User: What is the target, and where does the binder sit?

Advisor: It is a coiled coil domain-containing protein from Spirochaetaceae, possibly one domain of it. The site is mostly helical and mixes hydrophobic and charged side chains. Every structure and outcome discussed here is computed, not measured.

User: Here is the target: MATREEFIQKLKTKLDDWNANIDELEAQLHKVEEGSREKLQTQIQELKKKRDEARSDLHRVQSASAEAFEDMRDGLELAWDSVSEAFRSALHRFLD

And the starting design, a 64-residue minibinder: MSSFRRRLSSSLSSSSDAEILAAADEALVYIEDFVEGIRMLASGASPEEIRALVARIRRRARQQ

A model of the two together, with the target as the first chain:
Amino acid sequence: MATREEFIQKLKTKLDDWNANIDELEAQLHKVEEGSREKLQTQIQELKKKRDEARSDLHRVQSASAEAFEDMRDGLELAWDSVSEAFRSALHRFLD
Amino acid sequence: MSSFRRRLSSSLSSSSDAEILAAADEALVYIEDFVEGIRMLASGASPEEIRALVARIRRRARQQ
């Protein structure tokens, strides 16, 4: 129980990090070339769409019973490490 | 962060905008797995479905 609750809270924290990364990309839009700006805007909208899907589903995780919960926990942490690295790569020239 | 990040940025001969776009596409690939995993937890996916997703995530991480 404490482990499941801790993981769910960590997922909520990851959603907060996701929001912050989206906001930073939006704040830096004006620094990319005009031709690239429209593509980046499209990517940002897709990021927002996926975030909204995740937020909606996360509300239901508290009531779910998942048999392979520990395997999923480990997998999601690994996937999120990859997401974090990709965000860091996308933002590195703007952050200093 | 170390000078490694800045050196990678400065050593590229192409537009750094292209790197940003590629990195955002990469984020979306990994996010799809992440979002699918949360959906599986919310819907009570089978252990087999969960193991298949986790295997895909691990495979993708090794190819980085």

What happens if the binder's Ile31 goes to Thr, Asp33 to Thr and Phe34 to Met, all in its second helix?

Advisor: Computed binding goes down sharply. Phe34 lies against the target's Leu11, Lys14, Trp18, Leu76 and Trp80, whereas Met keeps only Leu76 and Trp80. Thr31 gives up the target's Val83 and Phe87, and position 33 hardly engages either way. Thinner hydrophobic packing is a plausible cause. The start remains the working design.

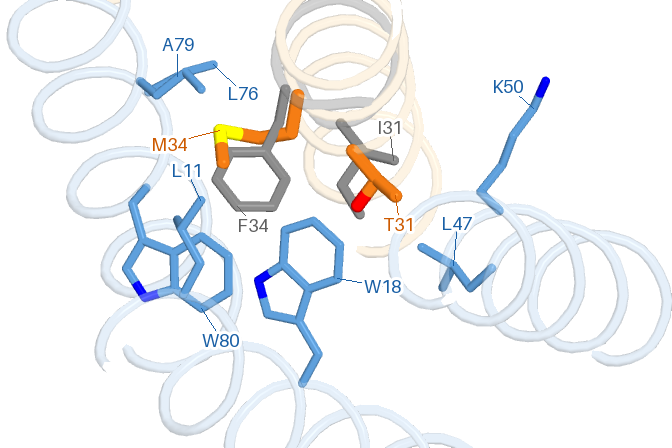
Phe34 to Met and Ile31 to Thr near the target's Trp18, Leu76 and Trp80, with old side chains gray, new ones orange and target residues blue. In every panel, a dashed line is a polar contact in that particular model; a bond that most other predictions lack is treated as absent in the text.

User: What about Glu32 to Asp, Phe34 to Leu and, in the third helix, Ile50 to Ser?

Advisor: This candidate is predicted to bind far more weakly. Asp32 preserves the salt bridge to the target's Lys50, but Leu34 loses its Leu11 and Lys14 while picking up Ala79. Little Ser50 only grazes the target where Ile covered Ala68 and Met72.

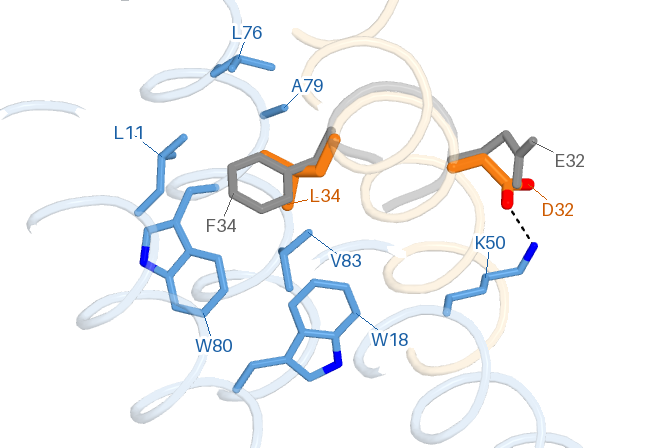
Phe34 to Leu and Glu32 to Asp, with the target's Leu11, Trp18, Lys50 and Trp80.

User: And Glu32 to Arg, Phe34 to His and Ala42 to Asp?

Advisor: The set is predicted to be very harmful. No reliable binding arrangement emerges, so contacts cannot explain it. Putting a polar ring in a hydrophobic pocket, or Asp42 beside the target's Asp57, could be costly.

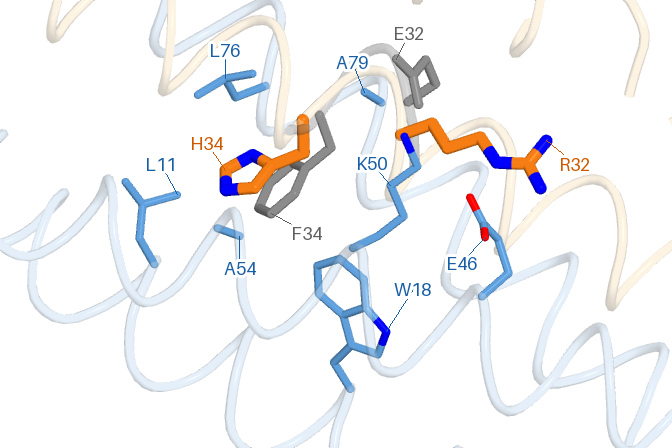
Phe34 to His and Glu32 to Arg, laid onto the earlier design's pose near the target's Trp18, Glu46 and Lys50.

User: How do Glu19 to Leu, Tyr30 to His and Ile50 to Arg fare?

Advisor: They are predicted to boost binding, and this becomes the working design. Arg50 retains contact with the target's Ala68 and Met72 and adds salt bridges to Glu67 and Asp71. Its long stem and charged tip seem suited to that mixed patch. Leu19 now rests on the target's Arg93, though the binder's Ser16 and Asp17 let go of it. His30, like Tyr, touches the target's Ser82 and Val83. No change can take sole credit.

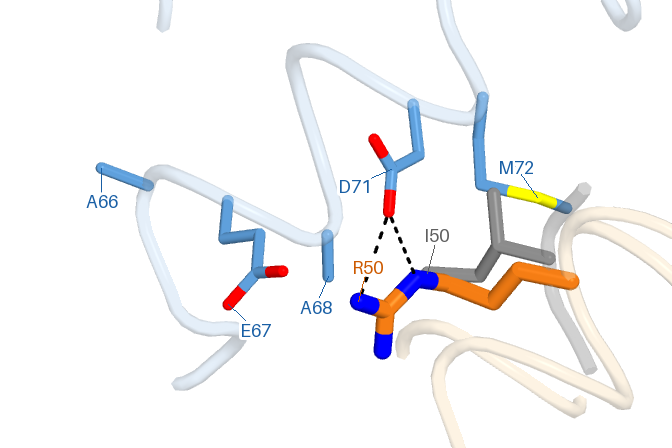
Ile50 to Arg, with the target's Glu67, Ala68, Asp71 and Met72.

User: What of Ala23 to Val, Phe34 to Val and Leu41 to Met?

Advisor: Binding is predicted to diminish. Met41 keeps Leu's hydrophobic neighbours and adds the target's Leu76, but short Val34 no longer reaches Leu11, Lys14 or Leu76. Val23 also loses the target's Ser89. The losses may outweigh Met's extra reach.

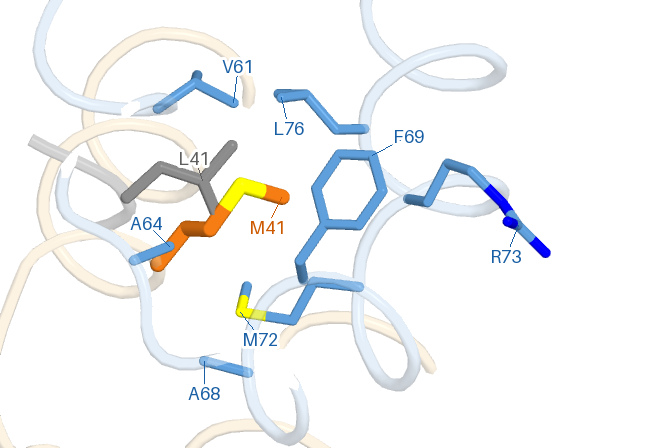
Leu41 to Met among the target's Val61, Phe69, Met72 and Leu76.

User: Suppose Ala27 goes to Glu, Ala42 to Ile and Ile57 to Val?

Advisor: That is predicted to be strongly deleterious. Ile42 adds the target's Val61, while Val57 loses its Gly75. Glu27 hydrogen-bonds to the target's Asn21 but brings a charge against Phe87, where Ala took little room. The binder's Ala23 comes away from the target too, so crowding may be shifting the helix.

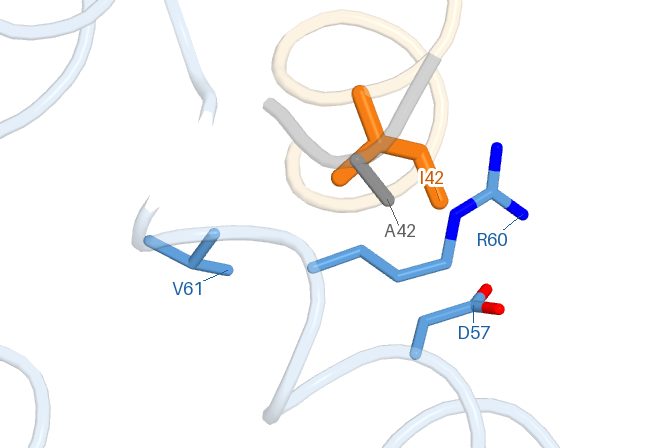
Ala42 to Ile beside the target's Asp57, Arg60 and Val61.

User: And Leu8 to Phe, Phe34 to Tyr and Leu41 to Phe?

Advisor: Computed binding falls steeply. Position 8, in the first helix, has no lasting contact. Phe41 extends to the target's Phe7, Leu11 and Leu76, while Tyr34 loses Leu76. The contacts alone do not explain so large a drop, though a buried hydroxyl or excess bulk might.

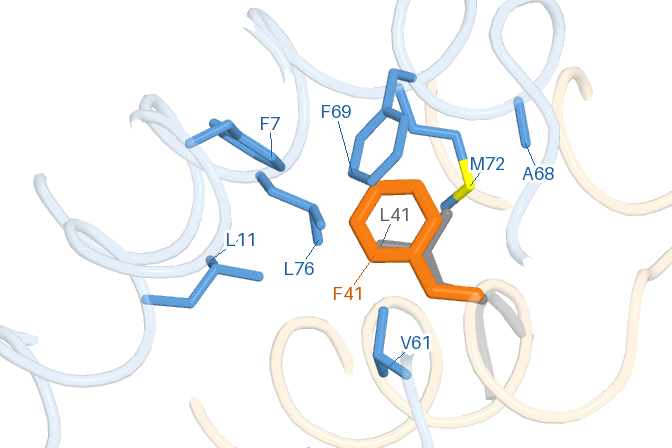
Leu41 to Phe, with the target's Phe7, Leu11, Phe69 and Leu76.

User: What do Phe4 to Asn, Asp17 to Tyr and Ala42 to Glu do?

Advisor: They are predicted to be harmful. Position 4 stays off the interface. Tyr17 gains the target's Leu40 but drops Asp's hydrogen bond to the Glu33 backbone. Glu42 leaves the target's Asp57 and pairs with Arg60 and Ser63. Elsewhere, the salt bridge from the binder's Glu32 disappears. The cause is unclear.

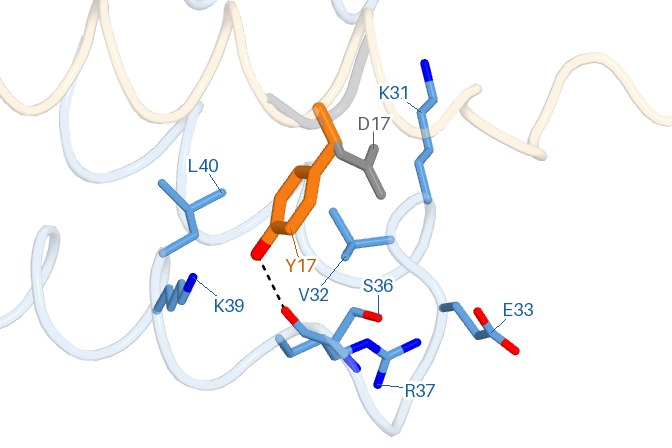
Asp17 to Tyr near the target's Val32, Glu33, Ser36 and Leu40.

User: How about Phe4 to Arg, Glu26 to Tyr and Ile38 to Tyr?

Advisor: This candidate is predicted to bind much more weakly. Arg4 makes no stable contact, and Tyr26 simply inherits the target's Ala86. Tyr38 adds the target's Ala54, Leu58 and Val61 to Ile's Leu11 and Asp57, but the binder's Val35 parts from the target's Trp18. The large ring may wedge the helices apart.

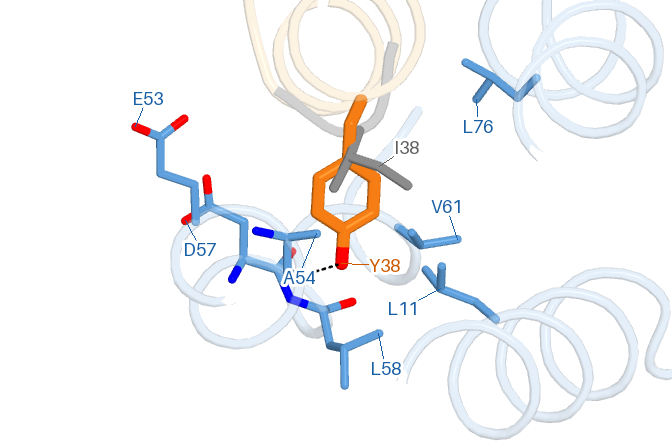
Ile38 to Tyr among the target's Leu11, Ala54, Asp57, Leu58 and Val61.

User: What about Leu8 to Met, Glu26 to Leu and Arg58 to Lys?

Advisor: These are predicted to be neutral, so the working design stays. Met8 is off the interface, Leu26 meets the target's Ala86 as Glu does, and Lys58, like Arg, merely brushes its Leu78.

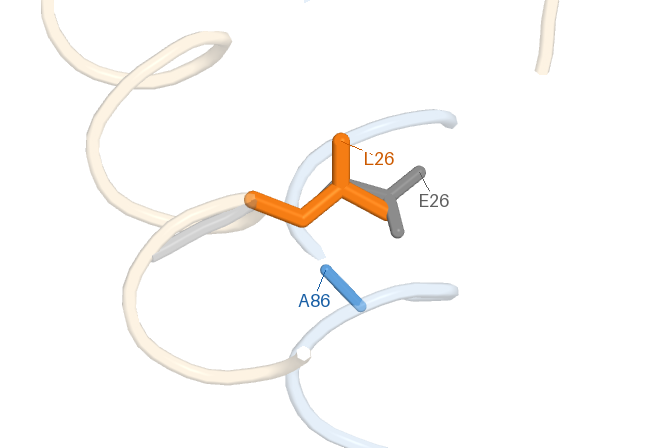
Glu26 to Leu beside the target's Ala86.

User: And Ala23 to Asp, Ala24 to Thr and Glu26 to Arg?

Advisor: Computed binding goes up, and all three changes enter the working design. Asp23 keeps Ala's contacts, adding hydrogen bonds to the target's Ser89 and Ala90 backbone and a salt bridge to Arg93. Thr24 reaches the target's Leu40 as well as Gln43, and Arg26 pairs with its Glu85. Matching the local charges probably helps, though the contributions cannot be separated.

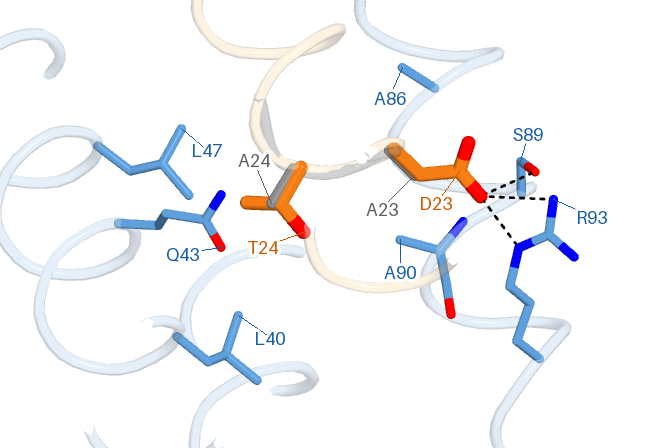
Ala23 to Asp and Ala24 to Thr, with the target's Leu40, Gln43, Ser89 and Arg93.

User: What follows from Phe34 to Leu, Gly37 to Ser and Leu53 to Val?

Advisor: They are predicted to diminish binding. Ser37 and Val53 make firmer contact with the target's Leu76 and Met72, respectively, but Leu34 loses Leu11, Lys14 and Trp18. A branched aliphatic chain seems unable to span this pocket as Phe does.

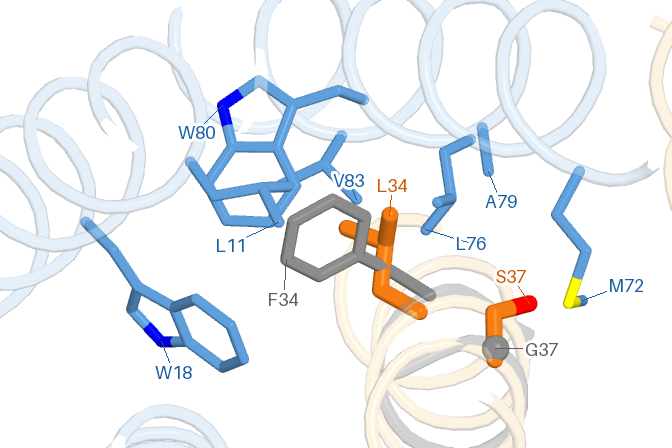
Phe34 to Leu and Gly37 to Ser near the target's Trp18, Met72, Leu76 and Trp80.

User: Now Arg7 to Ala, Ile31 to Ala and Glu32 to Thr?

Advisor: The combination is predicted to be harmless, with no gain to carry forward. Ala31 keeps the target's Trp18 but loses Lys50, Val83 and Phe87. Thr32 touches that Lys50 and removes a negative charge near Glu46, which may compensate. Position 7 is off the interface. This hints that Thr31 is not the main problem in the first candidate.

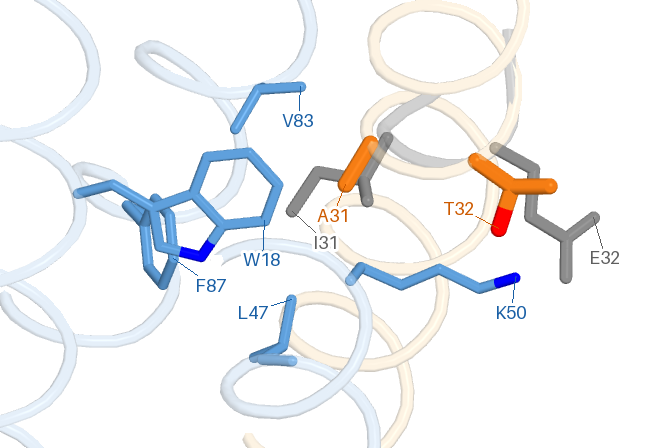
Ile31 to Ala and Glu32 to Thr, with the target's Trp18, Lys50, Val83 and Phe87.

User: What about Asp17 to Tyr, Thr24 to Tyr and Val54 to Ala?

Advisor: Computed binding goes down. Tyr17 again trades the hydrogen bond to the target's Glu33 for contact with Leu40, and position 54 remains marginal. Tyr24 spreads onto the target's Leu25, Ile44 and Ala90, while the binder's Leu21, His30 and Ile31 lose contacts. The added bulk may unseat the helix.

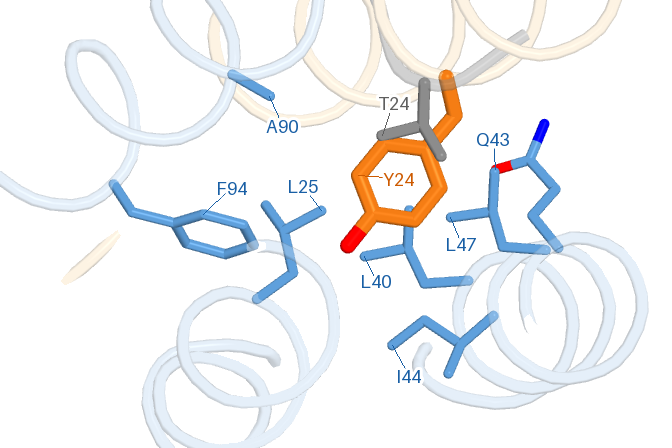
Thr24 to Tyr among the target's Leu25, Leu40, Gln43, Ile44 and Ala90.

User: And Arg26 to Glu, Glu32 to Arg and Ile38 to Asn?

Advisor: This is predicted to be deleterious. Arg32 turns repulsion from the target's Glu46 into a salt bridge, but Glu26 forfeits the one to Glu85. Asn38 exchanges packing on the target's Asp57 for a hydrogen bond to the Ala54 backbone. Either loss could be responsible.

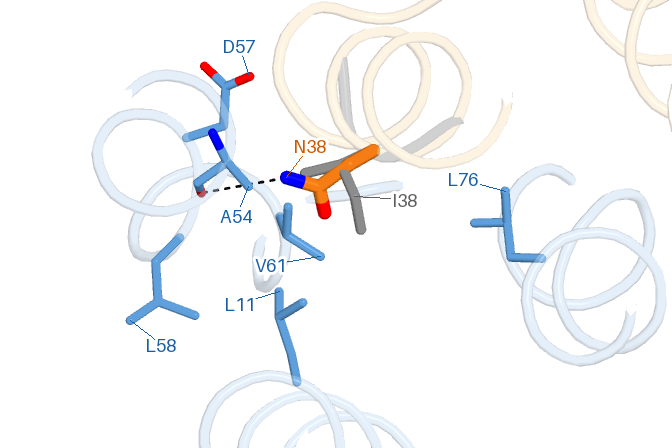
Ile38 to Asn near the target's Ala54, Asp57 and Leu58.

User: How do Leu19 to Ala, Ile31 to Ala and Glu32 to Ser compare?

Advisor: Computed binding is about the same, and the working design stands. Ala19 still touches the target's Arg93, and Ala31 again keeps only Trp18. Ser32 removes the charge near the target's Glu46, perhaps offsetting the lost packing.

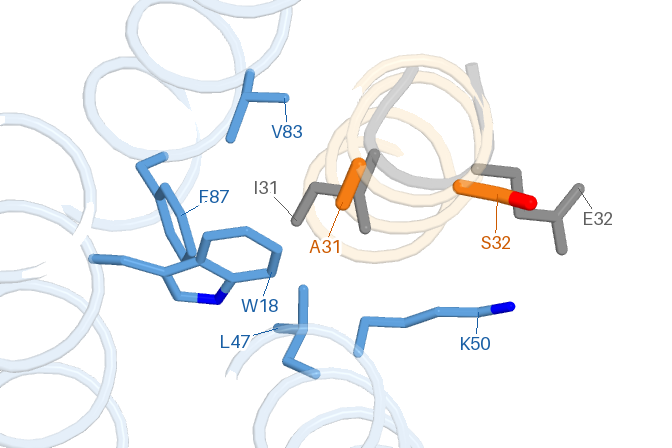
Ile31 to Ala and Glu32 to Ser, with the target's Trp18, Lys50, Val83 and Phe87.

User: Which design is best overall?

Advisor: The one carrying Glu19 to Leu, Ala23 to Asp, Ala24 to Thr, Glu26 to Arg, Tyr30 to His and Ile50 to Arg. It is predicted to bind far more tightly than the start, with a confidently modelled interface.

Its sequence is: MSSFRRRLSSSLSSSSDALILADTDRALVHIEDFVEGIRMLASGASPEERRALVARIRRRARQQ

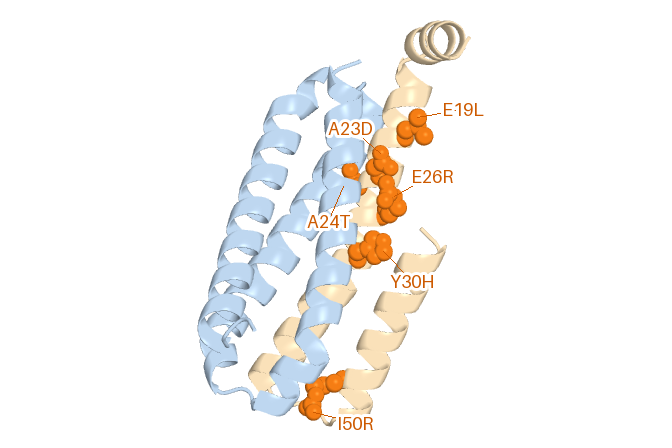
The final complex, with the target pale blue, the binder pale orange and side chains that differ from the start as orange spheres.

User: So what does this target want from a binder?

Advisor: The predictions favor a hydrophobic core bordered by matched charges, with the caveat that no change appears alone. At the centre they favor the binder's Phe34, against the target's Leu11, Trp18, Leu76 and Trp80; every candidate replacing it does worse. Medium-sized aliphatic residues at binder positions 38, 41 and 57 support it.

Around that core, they favor Asp23 facing the target's Arg93, Arg26 facing its Glu85, and Arg50 facing its Glu67 and Asp71. They also favor keeping Asp17, a compact residue at 24, and Ala at 27 and 42. Binder positions 19, 31 and 32 appear tolerant of small side chains.

The predictions argue against adding large rings at 17, 24, 38 or 41, where extra contacts come with weaker computed binding.